# Reshaping a nanobody against ubiquitin-specific protease 12

Our target was ubiquitin-specific protease 12 from a flowering plant of the Pentapetalae, possibly just one domain of it. The site in question combined strands, loops and helices, with acidic side chains lying beside hydrophobic ones.

The target sequence: MQDLRPIPPPVKSKEEILLFFKLYDPLKEELRYVGRLFVKANGKPGEILTKLNEMSGFGPEEEIELFEEIKFEPKVMCEHIDKKLTFRGNQLEDGDIICFQKLPQVGSSEQRHYPDVPSFLEYVHNRQVFCEL

The starting nanobody: QVQLQESGGGLVQAGGSLRLSCAASGRLSYHYVFGWFRQAPGKEREFVAAVSSRPTIPYNADSVKGRFTISRDNAKNTVSLQMNSLKPEDTAVYYCAAGKRLKQLNTGNVYWGQGTQVTVSS

Predicted complex (target, then binder):
């Protein structure tokens, strides 16, 4: 199988980091893994938005927001990713998890309990604490 | 360079309240995250609370949830810890910490204050 490839498989260079991506669906209240990407640490999140949209079945110009999911035992924390900074400038490192979602719609009746990644991750944290009591 | 100075520690009876303050100076932006940690004699330093920058979200350790409230004032470059319903097991040296990202609070690659003693008597 591997001997059919015309070039070696991509390997992580010291200037690349491997990031893992989850899509938040506020209607389903679901955060699901959609894939992983090697990115150049000096690249910017804006360079991968079209690829993330493709991985999610969205139109190529769908507007999305990105957040880092941070494990901080036993909690899960969240921090916004600034599209104007590089991946390195956002302090993203190899193995980090990025949650993304469509921008919330303006002007519609919003009946969602957890409209965004930060509110959903806070809910997940609170449920874990409550269940352990 | 970032310098952190804690204040507000002291002796208090169980059930009482204290408010710790941490003044940050140096080249801070409003994007820094802040945390409070504590270390009791013979124990490892442990997480108490943190507050992120964008968005501003407070986080608390389970042992202090509902009793302690972290807050920040970006105009004054201060972070505070309101400690209510204090218990003897809250006795420790409390340290302010500042970093660029929440995950740095976990690794300890952050700026530290010198600590302030909190003693809760029964």
């Amino acid at each position: 199988m591997q001997d059919l490839r015309p070039i070696p498989p991509p390997v992580k260079s010291k200037e690349e980091i491997l990031l893992f991506f989850k899509l938040y669906d506020p209607l389903k209240e679901e955060l699901r893994y959609v894939g992983r990407l090697f990115v150049k640490a000096n690249g910017k999140p804006g360079e991968i938005l079209t690829k993330l949209n493709e991985m999610s079945g969205f139109g190529p110009e769908e507007e999305i927001e990105l957040f880092e999911e941070i494990k901080f035992e036993p909690k899960v924390m969240c921090e916004h990713i600034d599209k104007k900074l590089t991946f390195r400038g956002n302090q993203l490192e190899d193995g980090d998890i990025i949650c993304f979602q469509k921008l919330p719609q303006v002007g519609s009746s919003e009946q969602r309990h957890y409209p965004d990644v930060p509110s959903f991750l806070e809910y997940v944290h609170n449920r874990q604490v409550f269940c352990e009591l | 360079q970032v310098q952190l100075q804690e204040s507000g520690g002291g002796l208090v009876q169980a059930g009482g309240s204290l408010r710790l303050s941490c003044a940050a100076s140096g080249r801070l932006s409003y994007h820094y995250v802040f945390g409070w940690f504590r270390q009791a004699p013979g124990k490892e330093r442990e997480f108490v609370a943190a507050v992120s920058s964008r968005p501003t979200i407070p986080y608390n350790a389970d042992s202090v949830k509902g009793r302690f409230t972290i807050s920040r004032d970006n105009a004054k470059n201060t972070v505070s810890l309101q400690m209510n319903s204090l218990k003897p097991e809250d006795t420790a040296v409390y340290y302010c910490a500042a970093g660029k990202r929440l995950k740095q609070l976990n690794t300890g690659n952050v700026y530290w204050g010198q600590g302030t003693q909190v003693t809760v008597s029964s």

Residues were numbered sequentially along each chain, without an antibody numbering scheme. Every structure and binding effect here came from computation, and only experiments could confirm them.

A script made each mutant from the best design so far, which I'll call the incumbent. The first incumbent was the starting nanobody, which could not be placed on the target with confidence.

## P58T

P58T, in the binder's CDR2, left predicted binding about the same. Threonine frees the backbone from proline's ring and adds a hydroxyl, but neither version had a reliable pose. The replacement was not kept.

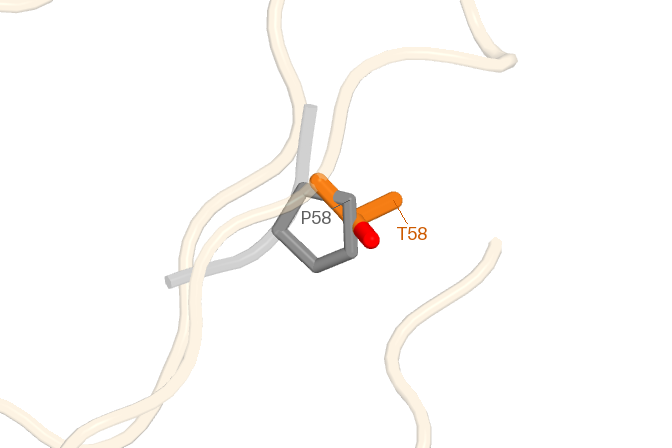
The binder's P58T, with the old side chain in gray and the new in orange; target residues, blue in close-ups, were too distant to draw. In every panel, a dashed line is a polar contact in that particular model; the text follows the consensus of the predictions, so the two can differ.

## Y59P + L105Q

Y59P + L105Q was predicted to bind more weakly than the incumbent and was dropped. CDR2 exchanged an aromatic ring for a backbone-restricting proline, while CDR3 exchanged leucine for a polar amide. Losing hydrophobic surface may have mattered, though there were no trustworthy contacts to check.

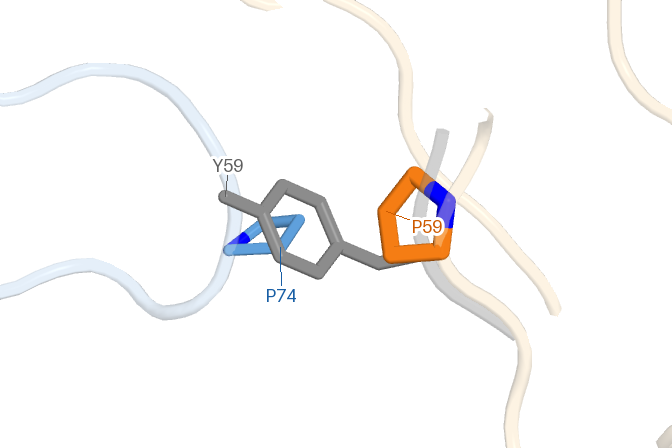
Y59P near target P74, with the old binder laid onto the new pose.

## Q104G

Q104G made no appreciable difference to the prediction, so the incumbent stayed. Removing this CDR3 side chain left the docking as uncertain as before.

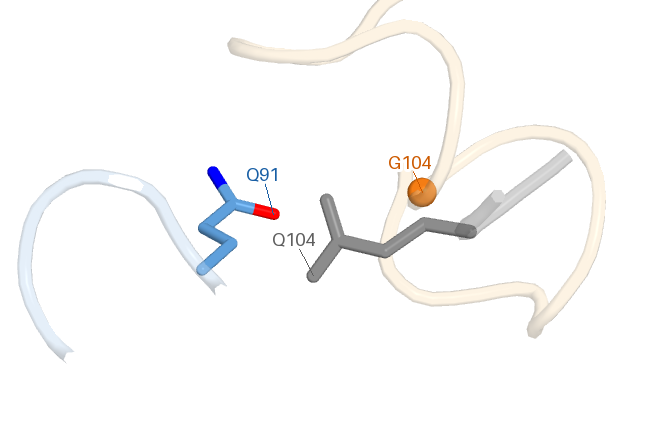
Q104G beside target Q91.

## Y59I

Y59I came out behind in the prediction and was set aside. Isoleucine is hydrophobic but lacks tyrosine's ring and hydroxyl. This single replacement suggested that one of those features was useful in CDR2, although no dependable pose showed how.

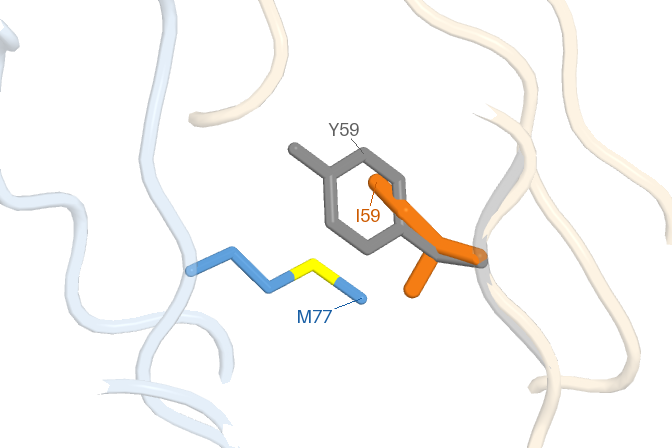
Y59I near target M77, with the old binder overlaid on the new pose.

## V33I + L102K

The predicted effect of V33I + L102K was negative, and the incumbent stood. The first replacement slightly enlarged a CDR1 side chain, and the second put a charge in place of a CDR3 leucine. With the pose still unsettled, neither could be singled out.

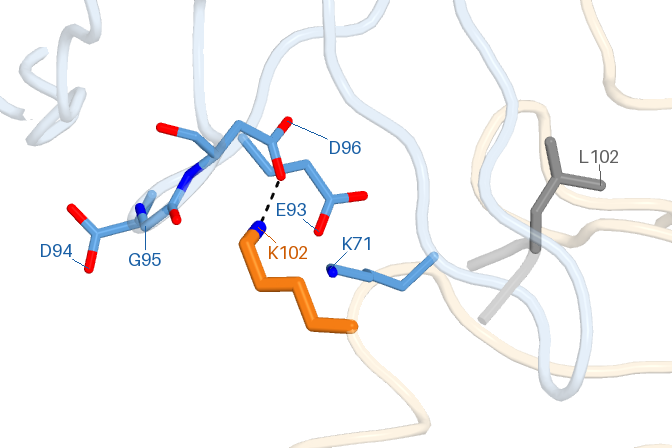
L102K with target K71, E93, D94 and D96, the old binder superimposed on the new pose.

## V33Y + L105S

V33Y + L105S was expected to hurt binding and was discarded. CDR1 gained a bulky ring, and CDR3 traded leucine for a small polar group, again without a credible pose. Both mutants that made binder position 105 polar had now lost, but each carried a second replacement.

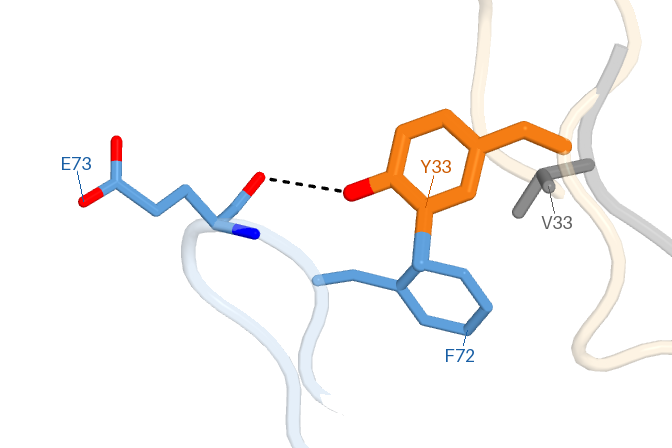
V33Y near target F72 and E73, with the old binder laid onto the new pose.

## I57L + Y59L

I57L + Y59L was expected to be a weaker binder than the starting design, which remained the incumbent. No reliable contacts were available to explain this CDR2 pair. Still, proline, isoleucine and leucine at binder position 59 had all appeared in losing mutants, hinting at a preference for tyrosine.

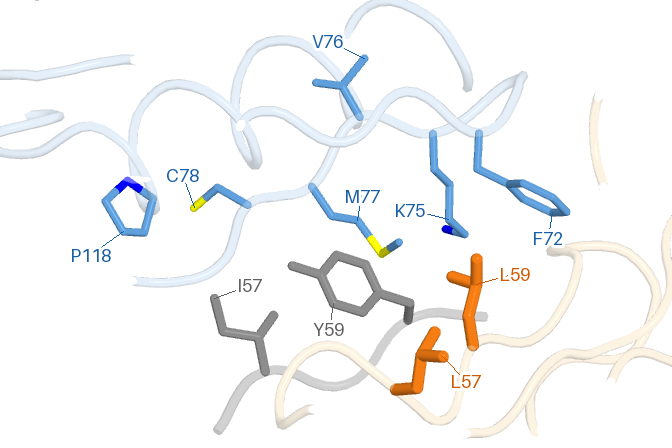
I57L + Y59L among target F72, M77, C78 and P118.

## N106K

N106K was predicted to bind more tightly and became the incumbent. Where the asparagine version had no convincing placement, we now had an interface to read. In CDR3, K106 hydrogen-bonded to the backbone of target K71 and rested against target F72.

Notice that lysine can be useful without a salt bridge. Its long hydrocarbon stem can lie along an aromatic ring while its amine reaches a backbone carbonyl. Asparagine was plausibly too short to do both.

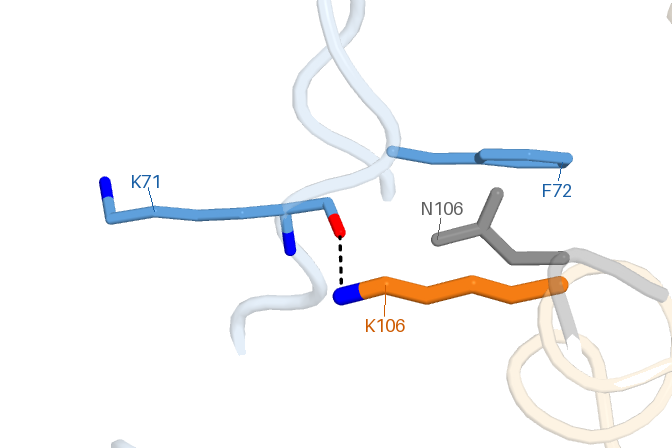
N106K beside target K71 and F72.

## I57Y + K100E

I57Y + K100E came out ahead in the prediction, and both replacements were carried forward. In CDR2, I57 had only grazed target P118, whereas Y57 lay against E122 in the target's helical region. In CDR3, K100 had brushed target E79, and E100 made similarly faint contact with E79 and Q91.

The tyrosine's longer reach may have helped. Placing a negative charge near a glutamate was harder to rationalize, and the two effects could not be separated.

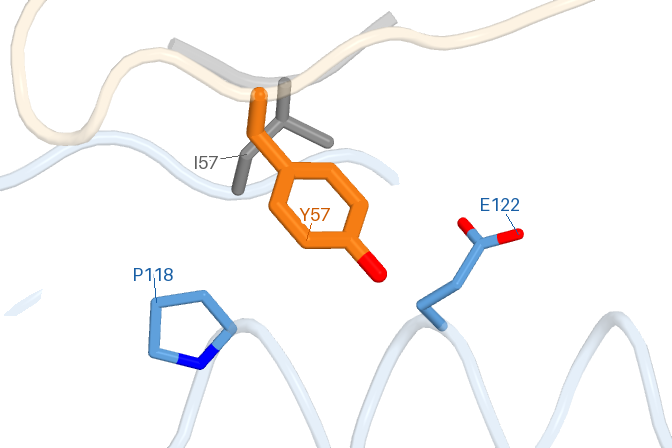
I57Y with target P118 and E122.

## Y57K + K103R

Y57K + K103R was predicted to bind far more weakly and was rejected. In the incumbent, Y57 had leaned on target E122. Binder K103 had formed salt bridges with target E68 and D96, packed against E68, I70 and Q91, and hydrogen-bonded to the Q91 backbone. The mutant could no longer be placed reliably.

Arginine preserved the charge, but its broad, flat tip may not have fitted where lysine's compact amine did. Losing the ring at position 57 could also have been responsible.

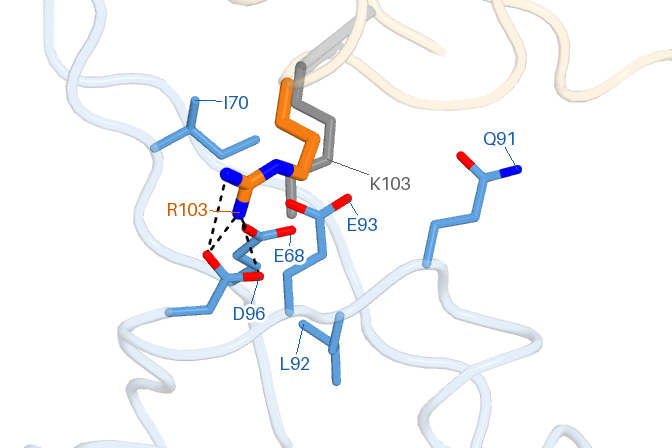
K103R among target E68, I70, Q91 and D96.

## Y32N + S52L

The predicted effect of Y32N + S52L was positive, making this the incumbent. Position 32 in CDR1 had no lasting contact with the target before or after. In CDR2, S52 had none either, but L52 packed against target E79, presumably using its extra length to reach the glutamate's carbon stem.

Other contacts moved too. Binder H31 gained packing and a hydrogen bond with target D82, and binder Y57 switched from target E122 to P118. Binder P55 left P118, and binder R54 lost its backbone hydrogen bond to target H80. The benefit may have come from this wider rearrangement.

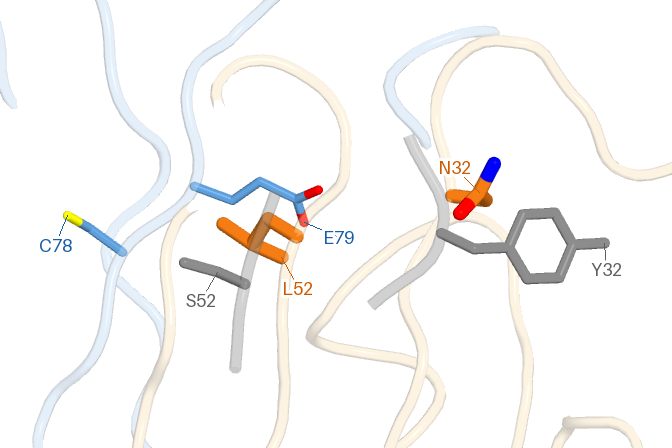
Y32N + S52L with target C78 and E79.

## E100S + L102F

E100S + L102F fell far behind in the prediction and was not kept. By this stage, binder E100 had a hydrogen bond to target Q91. Binder L102 sat against target I70, M77 and E79, with its backbone hydrogen-bonded to E79. After these CDR3 replacements, no dependable pose remained.

Serine may have been too short to reach Q91, and a rigid phenyl ring may have crowded the space that leucine filled.

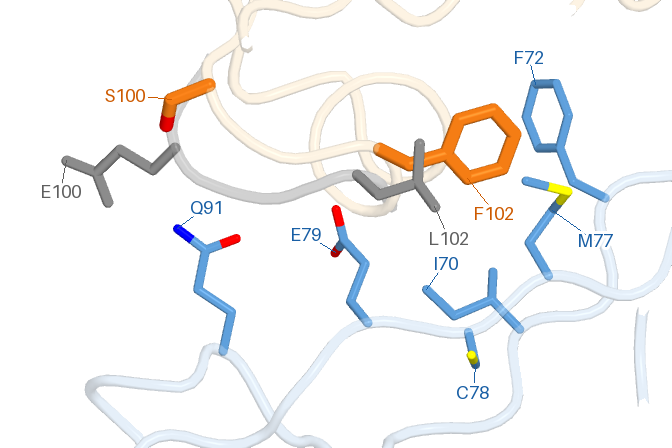
E100S + L102F among target I70, F72, M77, E79 and Q91.

## F34Y + P58T

F34Y + P58T was expected to help binding, and both replacements joined the incumbent. Neither position, in CDR1 and CDR2 respectively, touched the target steadily before or after. Elsewhere, binder L102 gained packing against target F72.

An indirect adjustment of the loops was plausible, but the contacts did not establish it. P58T alone had been neutral earlier, though in a different background, so the credit could not simply go to F34Y.

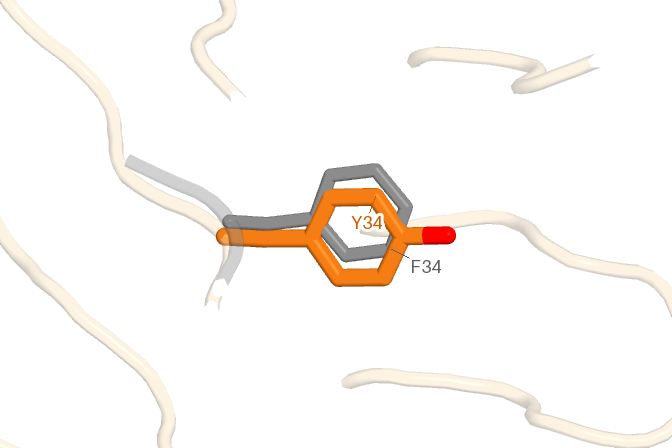
F34Y in the binder, with no target residue near enough to draw.

## L105Y + K106R

L105Y + K106R was expected to be a much weaker binder, and the incumbent held. Binder L105 and K106 had both rested on target F72, with K106 also engaging K71. The mutant adopted a different pose, in which Y105 lay against target F20, D94 and G95 and hydrogen-bonded to D94, while R106 had no stable partner.

The bulkier pair may have been unable to share the surface around F72, and the new contacts apparently did not compensate.

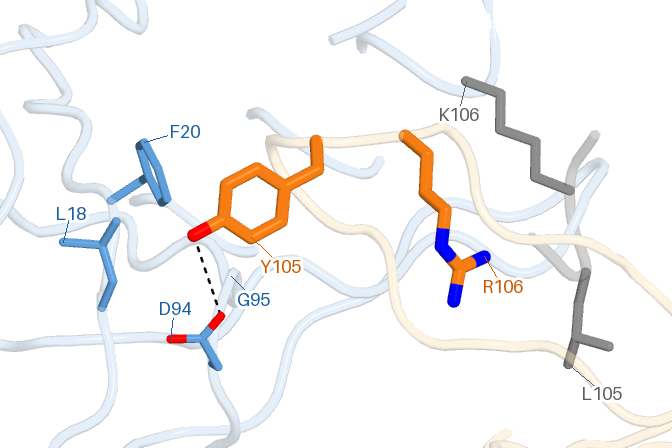
L105Y + K106R with target F20, D94 and G95, the old binder overlaid on the new pose.

## E100H + K106Y

The predicted effect of E100H + K106Y was strongly negative, so it was dropped. Binder H100 only skimmed target E79, where E100 had hydrogen-bonded to Q91. Y106 still touched target F72 but lacked lysine's packing and backbone hydrogen bond at target K71.

Elsewhere, binder H31 lost target D82, and binder L102 lost F72. Binder Y59 and R101 gained packing on target K75 and N90 respectively, but binder K65 came close to the like-charged K75. Lost hydrogen bonds and added repulsion probably outweighed the new packing.

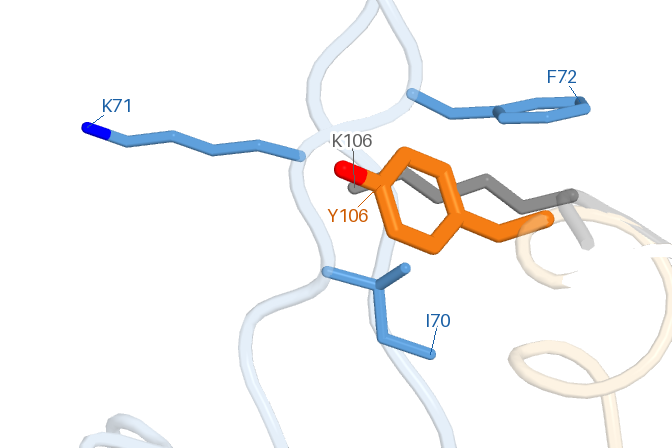
K106Y beside target I70, K71 and F72.

## Y57W + Y59F

Y57W + Y59F was predicted to bind much more weakly, leaving the incumbent in place. Binder W57 extended its packing from target P118 to M77, C78 and E122 as well. F59 kept target M77 and added F72, but lacked the hydrogen bond that Y59 had made to the C78 backbone.

The pose shifted. Binder H31 traded target D82 for H80, binder F47 lost target F72, and binder L52 and R54 picked up target M77 and P118 respectively. The missing hydroxyl, the larger indole or both may have displaced the nanobody, despite the broader packing at these positions.

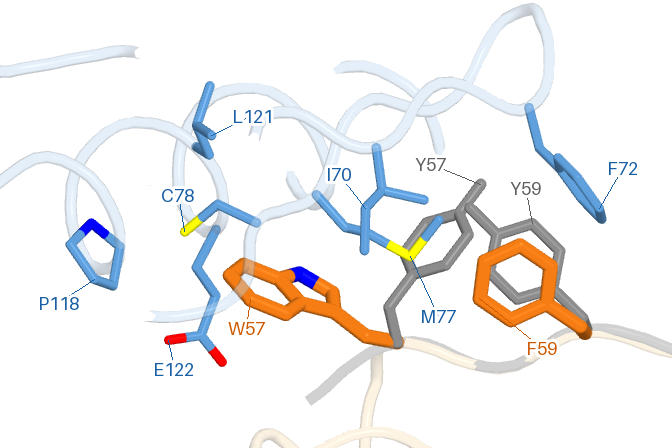
Y57W + Y59F with target F72, M77, C78, P118 and E122, the old binder superimposed on the new pose.

## Y32N + F34Y + S52L + I57Y + P58T + K100E + N106K

The best design overall was the incumbent established by F34Y + P58T, carrying all of these replacements. It came out far ahead of the start in the prediction, with a confidently modelled interface.

Its sequence: QVQLQESGGGLVQAGGSLRLSCAASGRLSYHNVYGWFRQAPGKEREFVAAVLSRPTYTYNADSVKGRFTISRDNAKNTVSLQMNSLKPEDTAVYYCAAGERLKQLKTGNVYWGQGTQVTVSS

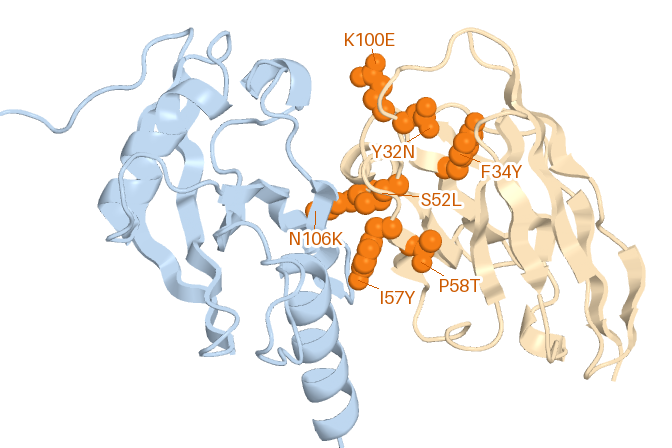
The final complex, with the target in pale blue, the binder in pale orange and side chains that differ from the start as orange spheres.

## What this target wanted

So what did the predictions favor? Much of the interface ran through a CDR3 that mixed positive charges with aliphatic side chains. Binder R101 formed salt bridges with target E68 and E79, and K103 with E68 and D96. Leucine at binder position 102 covered target I70, F72 and M77, while leucine at 105 rested on F72. Lysine at 106, the only replacement to bring a predicted gain by itself, joined F72 packing to a hydrogen bond with the target's K71 backbone. Glutamate at 100 reached target Q91.

In CDR2, the predictions favored tyrosine at 59, apparently for both its ring against target M77 and its hydroxyl at the C78 backbone. The best design also had tyrosine at 57 against target P118 and leucine at 52 against E79. In CDR1, H31 engaged target D82. The framework contributed too, with F47 on target F72 and M77, N60 at K75, D62 at H125, and K65 at E122 and N126.

The predictions argued against giving up binder Y59, or making 102 or 105 either polar or aromatic. They also disfavored mutants with arginine at 103 or 106, tyrosine at 106, lysine or tryptophan at 57, and serine or histidine at 100. Most of those warnings came from paired replacements, so individual blame remained uncertain. On this surface, the favored side chains seemed to be those that could pack while leaving the hydrogen bonds to the target's backbone intact.